The target was a DUF2795 domain-containing protein from Methanosarcina horonobensis.

Target sequence: MPVSAGVRKHKIWGKTMQTSPASVQKTLKDIEYPAEKRDLVEHARQHDASDDVINAIKNLPDKAYTSAADVNKELEDK

Starting antibody Fv, with heavy chain (HC) and light chain (LC) each numbered sequentially: VH: DVQLKQSGPGLVQPSQSLSITCTVSGFSLTTAGIHWVRQSPGKGLEWLGVIYNKDITYYNAAFISRLTISKDNSKSQVFFKMNSLQANDTGIYYCGRYDSDENKMYWGQGTSVTVSS VL: DIQMTQTTSSLSASLGDRVTISCRASQDISDFLNWYQQKPDGTVKLLIYYADNLASGVPSRFSGSGSGTDYSLTISNLEQEDIATYFCQQDYGRTRTFGGGTKLEIK

The two are predicted to dock like this:
């Protein structure tokens, strides 16, 4: 699918998300759980996450994440 | 539709414990974190802690030795207990929930706490 | 703990003014910065999250900016209802902390 150039600075949530759970999980490799959203963002930044990945994580619900599967579930529910 | 209602004492003797119950409606405690914040004239706003799903709980380091946050999902209640209150613990205590779908913060009405000398 | 400093504790401005409130963190907080408004009646409302995102129902005359350790809240075209105290709050550290607040009054 072509990605529209010039996409607004709209938050990445809902059906316009440019990132997959797999690409998010690459940046969360070896993270320790439980983790809050800020822990996910910091870990992803340390693993060279793209802005799209960071925004996807920032849009996750305010909860404690207990596993990679838990993160994936919330990403897919978006 | 989201509401947080607080109950608990308004006047507490020094060195006694403070207990506040936050009763929630319009959302489930199994999916939402509940934060606790207080406001005092001398210290302003202070975040005290949060309880999440599966009772995963984090505390402000300054309060961890005397604060316990717990919940009962079936009663939609969150319990805040702080021991060994002193005069500088006087303030208004709030429970709150951040709704990430709306990007909006919902607060309880607050519990005014006075620690008499 | 990460300290949040709002150097200006009180600010007077006229209706229609553009007002900027500053907030500094004691370390880089990676845009994990919220702004809260507290009205005189004590009600507290989230205005800005992640440094520059407008919370639901907040008028567009509010905006946030900054990065690293230095952040700002700007109110363009000041209105009477904007009389309030404004707090920054970092959400980067395990212990979240607030600035001391900036009380905004209409002259």
């Amino acid at each position: 699918m072509p990605v529209s150039a010039g996409v607004r600075k709209h938050k990445i949530w809902g059906k316009t998300m440019q990132t997959s759970p797999a690409s998010v999980q690459k940046t969360l490799k070896d993270i320790e759980y439980p983790a809050e959203k800020r822990d996910l963002v910091e870990h992803a930044r340390q693993h060279d996450a793209s802005d799209d990945v960071i925004n996807a994580i920032k849009n996750l619900p305010d909860k404690a994440y207990t596993s990679a599967a838990d993160v994936n579930k919330e990403l897919e529910d978006k | 539709d989201v509401q947080l209602k607080q109950s608990g004492p308004g006047l507490v003797q020094p060195s006694q414990s403070l207990s506040i119950t936050c009763t929630v409606s319009g959302f489930s405690l199994t999916t939402a974190g509940i934060h606790w914040v207080r406001q005092s004239p001398g210290k302003g706003l202070e975040w005290l802690g949060v309880i999440y799903n599966k009772d995963i709980t984090y505390y402000n380091a300054a309060f961890i030795s005397r604060l316990t946050i717990s919940k009962d999902n079936s009663k939609s209640q969150v319990f805040f207990k702080m021991n060994s209150l002193q005069a500088n613990d006087t303030g208004i205590y709030y429970c709150g929930r951040y709704d990430s779908d709306e990007n909006k913060m919902y607060w309880g009405q607050g519990t005014s706490v006075t620690v008499s000398s | 703990d990460i300290q949040m400093t709002q150097t200006t504790s009180s600010l007077s401005a006229s209706l229609g003014d553009r007002v900027t409130i500053s907030c500094r963190a004691s370390q880089d907080i990676s845009d994990f910065l919220n702004w809260y408004q507290q009205k005189p009646d004590g009600t507290v409302k989230l205005l800005i999250y992640y440094a520059d995102n407008l919370a639901s129902g907040v008028p567009s005359r509010f905006s946030g900016s900054g990065s690293g350790t230095d952040y700002s809240l700007t109110i363009s075209n000041l209105e009477q209802e904007d009389i309030a105290t404004y707090f920054c709050q970092q959400d980067y550290g395990r212990t979240r902390t607030f600035g001391g607040g900036t009380k905004l009054e209409i002259k």

All structures and effects on binding were computed, and none was tested by experiment.

## Mutant 1

With LC Phe32Tyr and LC Arg94Asn, predicted binding was far weaker than in the starting design, which remained the template. LC Phe32 had rested against target Arg38 and Val41, while LC Arg94 had formed salt bridges with target Glu36 and Asp39. Neutral asparagine cannot pair charges with those acids, a plausible cost, but the mutant had no reliable pose and neither swap could be singled out.

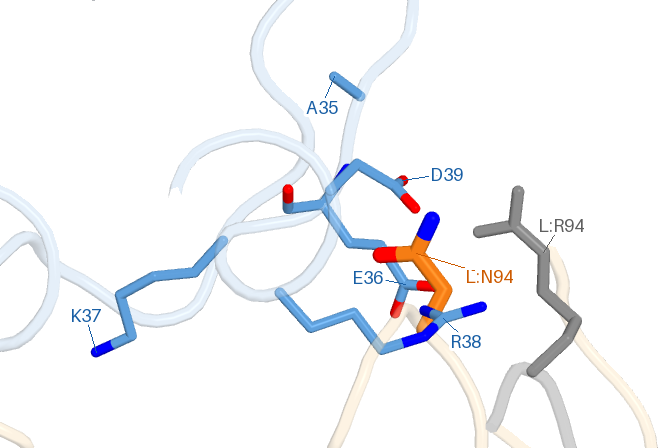
LC Arg94Asn overlaid on the template's pose near target Glu36, Arg38 and Asp39, with the old side chain gray, the new one orange and target residues blue. These views use one predicted model apiece and draw its polar contacts as dashes; some don't hold up in repeat predictions, and the text doesn't count them.

## Mutant 2

After HC Tyr58Asp and LC Tyr92Asn, the binder showed a large loss in predicted affinity. HC Tyr58 had lain against target Glu36, and LC Tyr92 had packed against and hydrogen-bonded to target Glu42. The mutant could not be placed with confidence. Removing the rings probably cost contact surface, and the new aspartate may have repelled target Glu36.

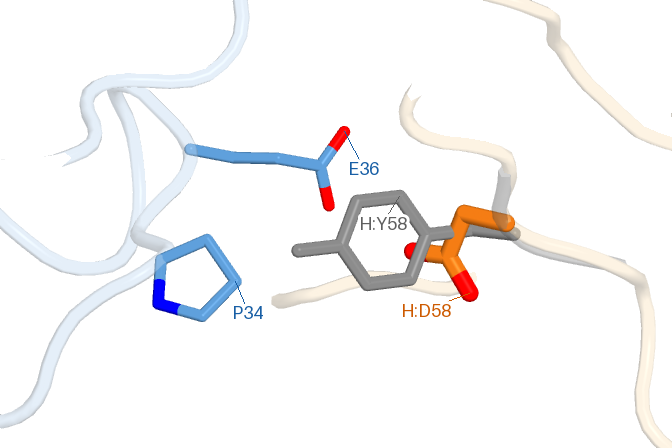
HC Tyr58Asp overlaid on the template's pose, beside target Pro34 and Glu36.

## Mutant 3

As for HC Asn53Leu with LC Tyr50Trp, modeled binding got much worse. HC Asn53 had touched target Lys63 and hydrogen-bonded to the backbone of target Ala64, while LC Tyr50 had leaned on target Lys58. Leucine's side chain cannot hydrogen-bond and tryptophan needs more room, though no dependable pose emerged to confirm either explanation.

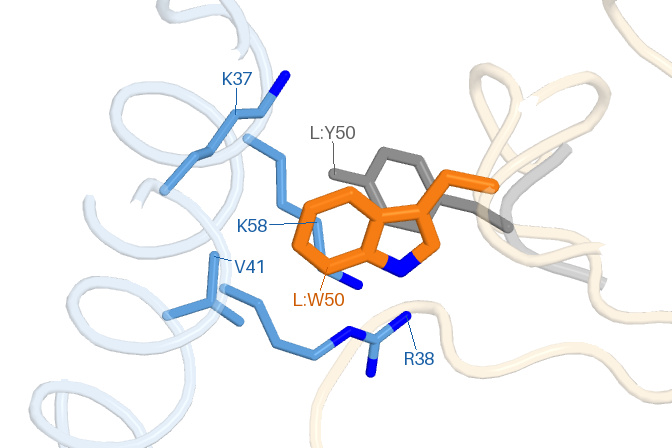
LC Tyr50Trp with target Lys37, Arg38, Val41 and Lys58.

## Mutant 4

In the HC Tyr52His and LC Asp91Ser mutant, predicted binding was far weaker than in the template. HC Tyr52 had hydrogen-bonded to target Glu36 and nestled among that residue, Asp62, Lys63 and Ala64. LC Asp91 had only grazed target Arg38. The smaller histidine ring was thus the likelier cause, but the new pose was uncertain.

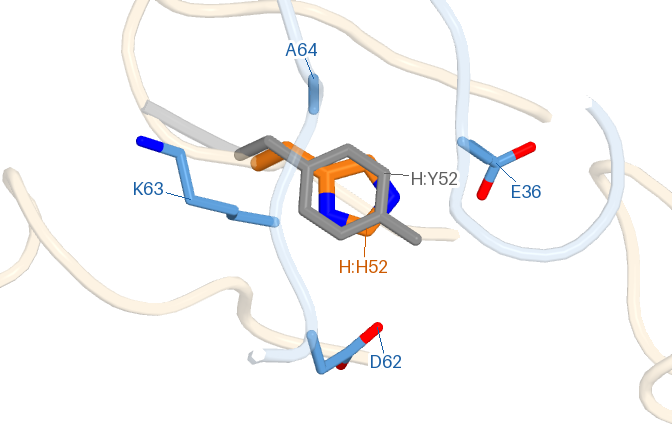
HC Tyr52His overlaid on the template's pose, among target Glu36, Asp62, Lys63 and Ala64.

## Mutant 5

After LC Arg94Lys and LC Arg96Lys, computed affinity fell steeply. Both arginines had paired with target Glu36, and LC Arg94 also with target Asp39. The lysines kept the charge, yet gave no credible complex. This suggested that arginine's reach and its flat, hydrogen-bonding guanidinium group mattered at one or both positions.

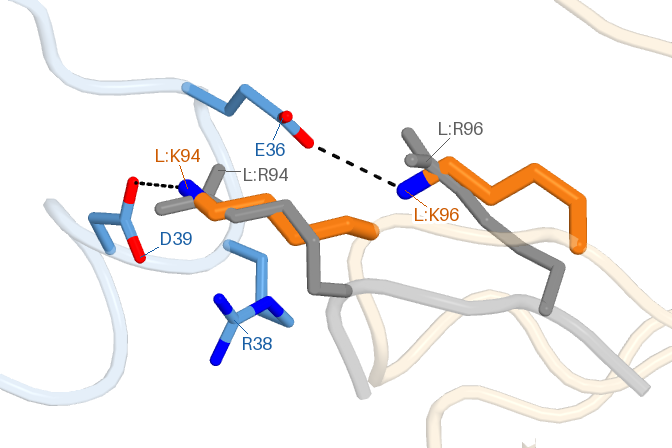
LC Arg94Lys and Arg96Lys with target Glu36, Arg38 and Asp39.

## Mutant 6

With LC Ser30Arg and LC Phe32Tyr, modeled binding got much worse. The backbone of LC Ser30 had hydrogen-bonded to target Arg45, so an arginine there may have met repulsion. The tyrosine added a hydroxyl where LC Phe32 had met target Arg38 and Val41. As in mutant 1, it came with another swap and an unresolved pose, leaving its own effect unknown.

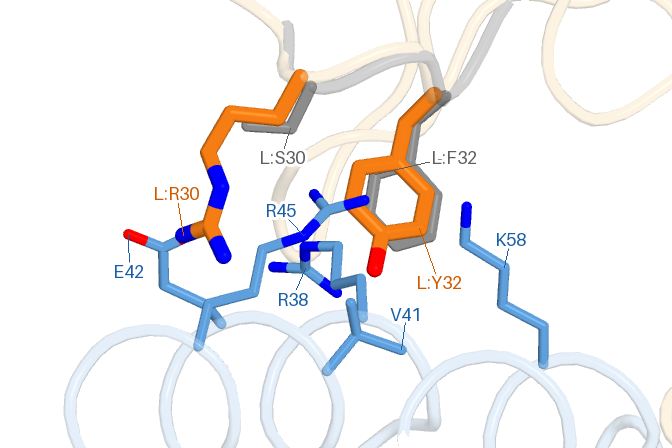
LC Ser30Arg and Phe32Tyr overlaid on the template's pose, near target Arg38, Val41 and Arg45.

## Mutant 7

In the HC Ala32Tyr and LC Arg94Phe mutant, binding was predicted to be far weaker. HC Ala32 had made no lasting contact, whereas LC Arg94 had engaged target Glu36 and Asp39. No trustworthy pose was found, possibly because a nonpolar ring could not satisfy those acids, though the added HC bulk may also have interfered.

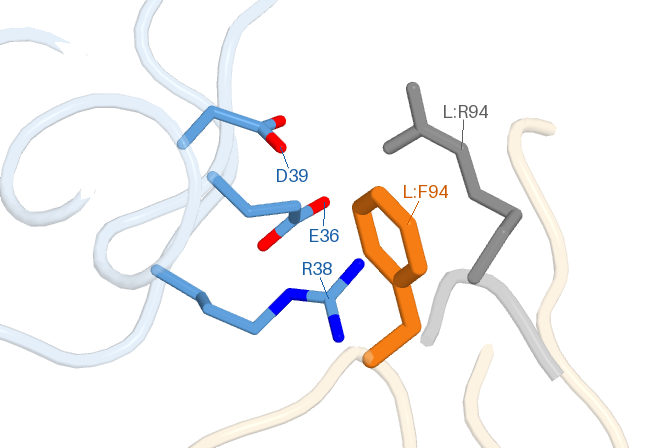
LC Arg94Phe with target Glu36, Arg38 and Asp39.

## Mutant 8

After HC Asp55Asn and HC Asp101Ser, predicted affinity was about level with the template's. Neither aspartate had held a steady contact. HC Asn55 made none either, and HC Ser101 merely brushed target Val3. The binder moved, and HC Ser100 gained hydrogen bonds to target Lys37 and the backbone of target Leu60. These brought no net benefit, and the swaps were not kept.

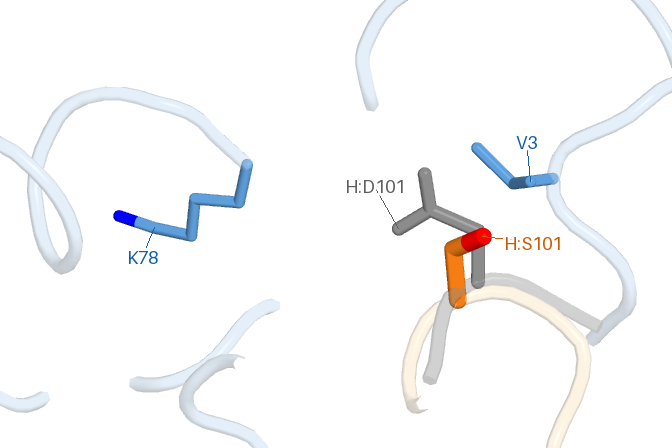
HC Asp101Ser with target Val3 and Lys78.

## Mutant 9

When it came to HC Thr30Asp and HC Thr31Ser, modeled binding got better. HC position 30 stayed out of steady contact. HC Thr31 had skimmed target Lys63, and the serine lightly touched target Pro61, Asp62 and Lys63.

The clearer gains lay nearby. HC Gly33 formed a backbone-to-backbone hydrogen bond with target Asp62, HC Asn53 settled against target Ala64, and HC Lys54 against target Thr66. Losing the branched threonines may have let the loops sit closer, though neither swap was tested alone. Both were carried into the new template.

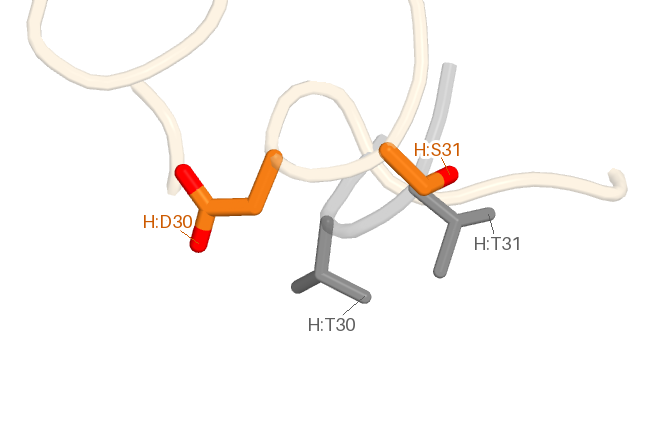
HC Thr30Asp and Thr31Ser, with no target residue close enough to be drawn.

## Mutant 10

With HC Asp55Asn and LC Ser30Gly, predicted binding was far weaker than in the new template. HC position 55 had no stable contact before or after, and LC Gly30 kept the serine's backbone hydrogen bond to target Arg45. The binder shifted on the target, but the contacts did not explain the loss.

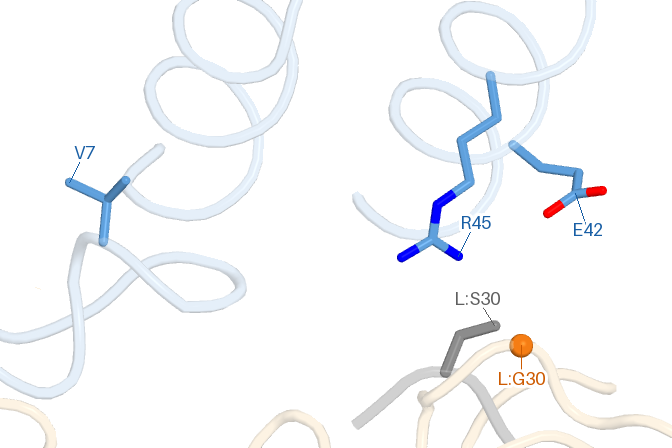
LC Ser30Gly with target Val7, Glu42 and Arg45.

## Mutant 11

After LC Asp91Gln and LC Arg96Asp, the binder lost predicted affinity. LC Arg96 had paired with target Glu36 while sitting near the like charge of target Arg38, and the aspartate paired with that arginine instead. LC position 91 went from a glancing contact to a backbone hydrogen bond with the same residue. As the pose moved, HC Ser100 bonded to the backbone of target Asp62 and HC Lys54 left target Thr66. The new contacts apparently did not repay those lost.

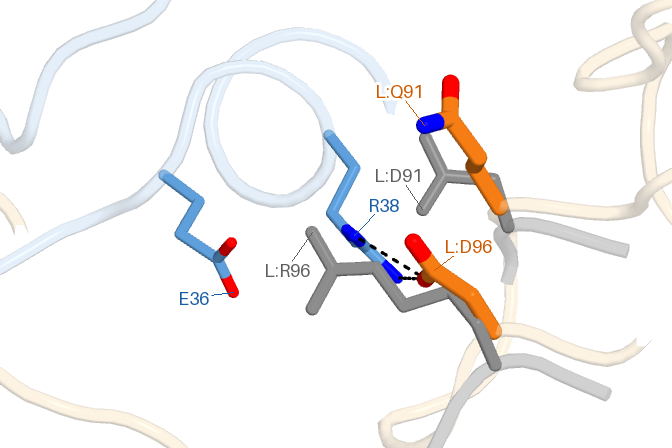
LC Asp91Gln and Arg96Asp with target Glu36 and Arg38.

## Mutant 12

As for LC Arg94Tyr with LC Arg96Trp, modeled binding got much worse. Bulky, uncharged rings replaced the side chains that had formed salt bridges with target Glu36 and Asp39, and no convincing pose remained. Lost charge pairing, crowding or both could have been responsible.

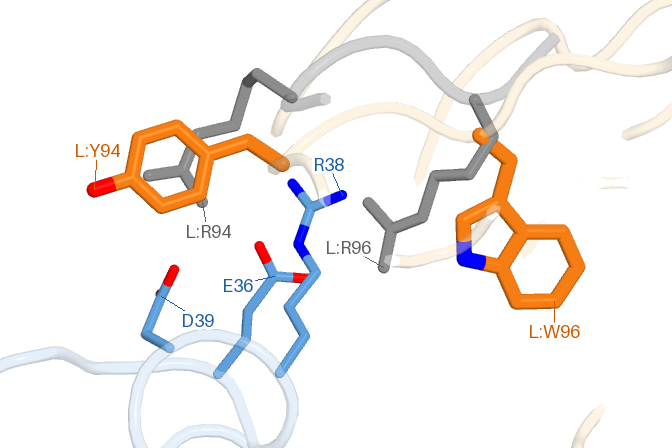
LC Arg94Tyr and Arg96Trp overlaid on the template's pose, near target Glu36, Arg38 and Asp39.

## Mutant 13

In the LC Gly93Tyr and LC Arg96Asp mutant, computed binding was far weaker than in the template. LC Gly93 had hardly reached target Arg38, whereas the tyrosine's backbone hydrogen-bonded to it. LC Asp96 touched target Pro2 and again traded the salt bridge with target Glu36 for one with target Arg38. That trade seemed unfavorable, and losing glycine's flexibility may have added to the cost.

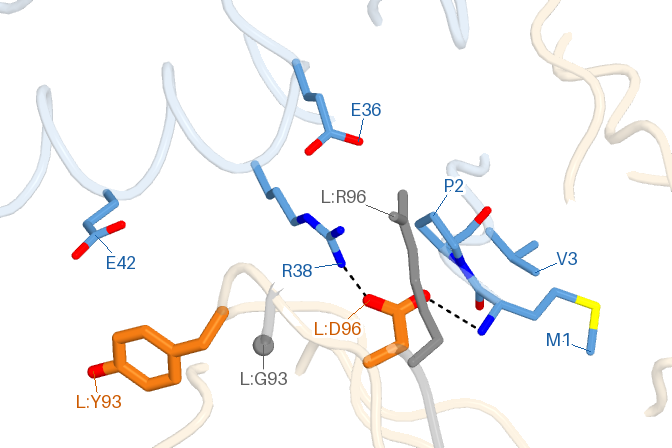
LC Gly93Tyr and Arg96Asp with target Pro2, Glu36, Arg38 and Glu42.

## Mutant 14

After HC Asn103Lys and LC Ser30Gly, the binder gained predicted affinity. HC Asn103 had lacked a steady partner, but the longer lysine hydrogen-bonded to target Asn59. LC Gly30 gave up the backbone bond to target Arg45, while neighboring LC Asp31 gained salt bridges with target Arg45 and Lys58.

Glycine may have let the loop reposition that aspartate. However, the same swap had produced no such bridges in mutant 10, so any benefit seemed to depend on context. Both swaps joined the template.

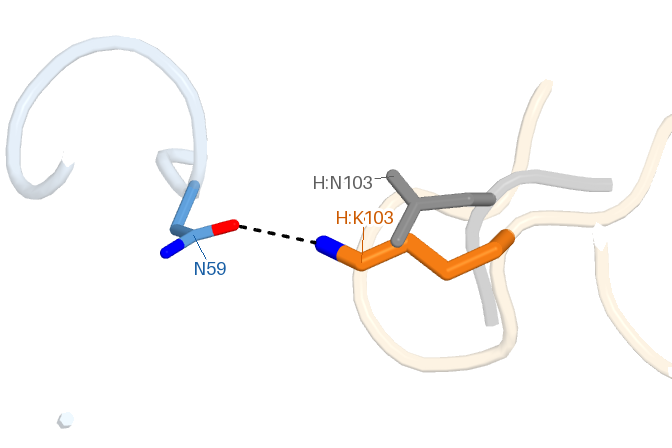
HC Asn103Lys with target Asn59.

## Mutant 15

With LC Tyr50Leu and LC Arg94Trp, modeled binding got much worse than in the updated template. The leucine preserved contact with target Lys58, but the tryptophan lost the bridges to target Glu36 and Asp39 and scarcely met target Arg38. HC Lys54 left target Thr66, LC Asp31 lost its bridge to target Lys58, and LC Tyr92 its backbone bond to target Arg38. New contacts with that arginine from LC Asp91, Gly93 and Arg96 evidently did not compensate.

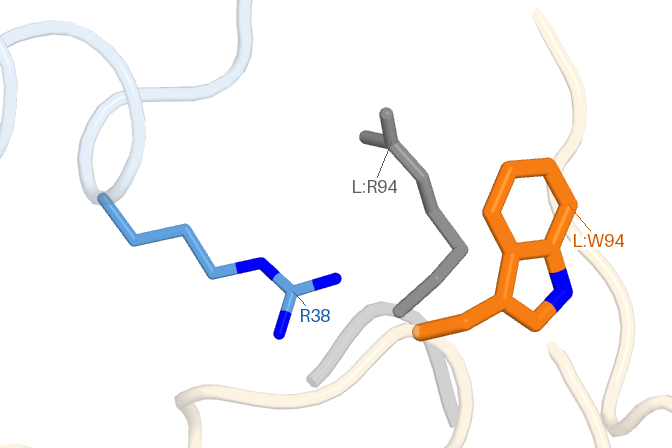
LC Arg94Trp near target Arg38, with the template overlaid on the mutant's pose.

## Mutant 16

In the HC Tyr98Arg and LC Asp31Asn mutant, predicted binding was far weaker. HC position 98 only brushed target Asp62 with either residue. LC Asn31, similar in shape to aspartate but uncharged, lost hold of target Arg45 and Lys58, a likely contributor. HC Tyr52 also stopped packing against target Asp62, and HC Lys103 lost its bond to target Asn59, so the HC swap may have shared responsibility.

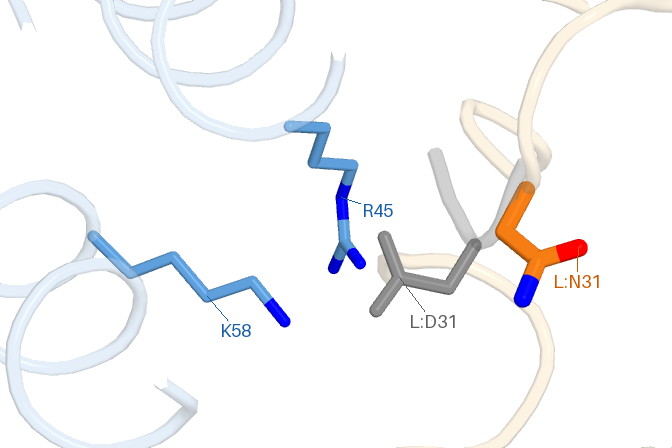
LC Asp31Asn with target Arg45 and Lys58.

## Mutant 17

After LC Phe32Leu and LC Arg94Lys, computed affinity fell. The leucine kept contact with target Val41 but no longer covered target Arg38. The lysine bonded to that arginine through its backbone, without the former bridges to target Glu36 and Asp39, again suggesting that charge alone was insufficient. LC Gly93 and Arg96 gained contacts with target Arg38, while LC Tyr92 lost its bond there and LC Asp31 its bridge to target Lys58.

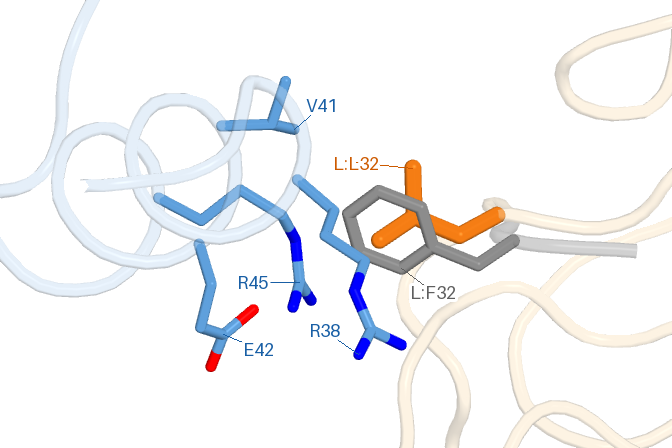
LC Phe32Leu with target Arg38, Val41, Glu42 and Arg45.

## Mutant 18

When it came to HC Tyr58Gln and LC Asp31Tyr, modeled binding stayed about where it was. The glutamine kept only a faint contact with target Glu36. LC Tyr31 replaced salt bridges with packing across target Val41, Arg45 and Lys58, and LC Tyr50 also reached target Val41. Target Arg38 gained a salt bridge from LC Asp91 and a backbone hydrogen bond from LC Gly93.

LC Arg94 lost its bridges to target Glu36 and Asp39 but also escaped the like charge of target Arg38. Gains and losses seemed to cancel, and the template was retained.

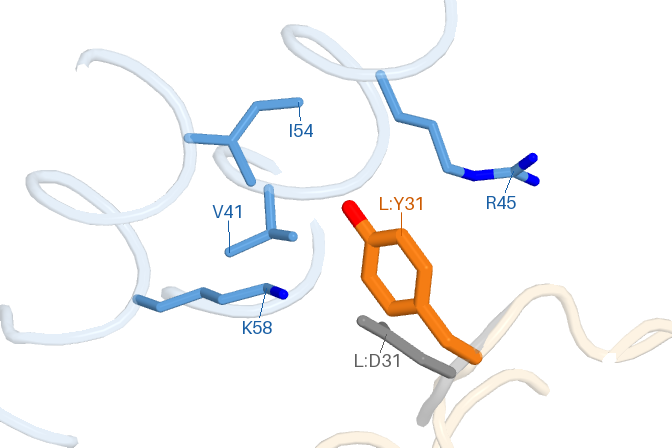
LC Asp31Tyr with target Val41, Arg45, Ile54 and Lys58.

## The best design and what the predictions favored

Mutant 14 was the best overall, predicted to bind far better than the starting design. It carried HC Thr30Asp, Thr31Ser and Asn103Lys, together with LC Ser30Gly.

Final sequence: VH: DVQLKQSGPGLVQPSQSLSITCTVSGFSLDSAGIHWVRQSPGKGLEWLGVIYNKDITYYNAAFISRLTISKDNSKSQVFFKMNSLQANDTGIYYCGRYDSDEKKMYWGQGTSVTVSS VL: DIQMTQTTSSLSASLGDRVTISCRASQDIGDFLNWYQQKPDGTVKLLIYYADNLASGVPSRFSGSGSGTDYSLTISNLEQEDIATYFCQQDYGRTRTFGGGTKLEIK

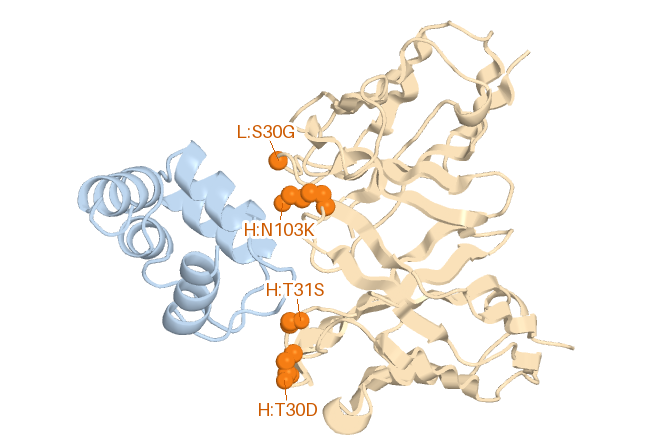
The whole final complex, with the target pale blue, the binder pale orange and the side chains that differ from the start as orange spheres.

The predictions favored arginines at LC 94 and 96, facing the acidic patch of target Glu36 and Asp39. Every mutant replacing either one fared worse, although mutant 18 suggested that other contacts could offset the LC Arg94 bridges. They also favored keeping the aromatic contacts: HC Tyr52 on target Glu36 and Asp62 to Ala64, LC Phe32 on target Arg38 and Val41, LC Tyr50 on target Lys58, and LC Tyr92 on target Glu42. HC Tyr58 looked more replaceable, since glutamine was tolerated in one pairing.

Target Arg45 and Lys58 appeared to suit an acid or a broad ring at LC 31. The target stretch from Asn59 to Ala64 took hydrogen bonds from HC Gly33, His35, Asn53, Ser100 and Lys103, a role suited to polar side chains and accessible backbone.

Because all swaps came in pairs, these preferences remained inferences. Overall, the predictions favored changes at the rim that let neighboring residues engage, though not every rim change helped. They argued against lysine, aspartate or aromatics in place of the LC arginines, asparagine at LC 31, and reshaping the central aromatic contacts.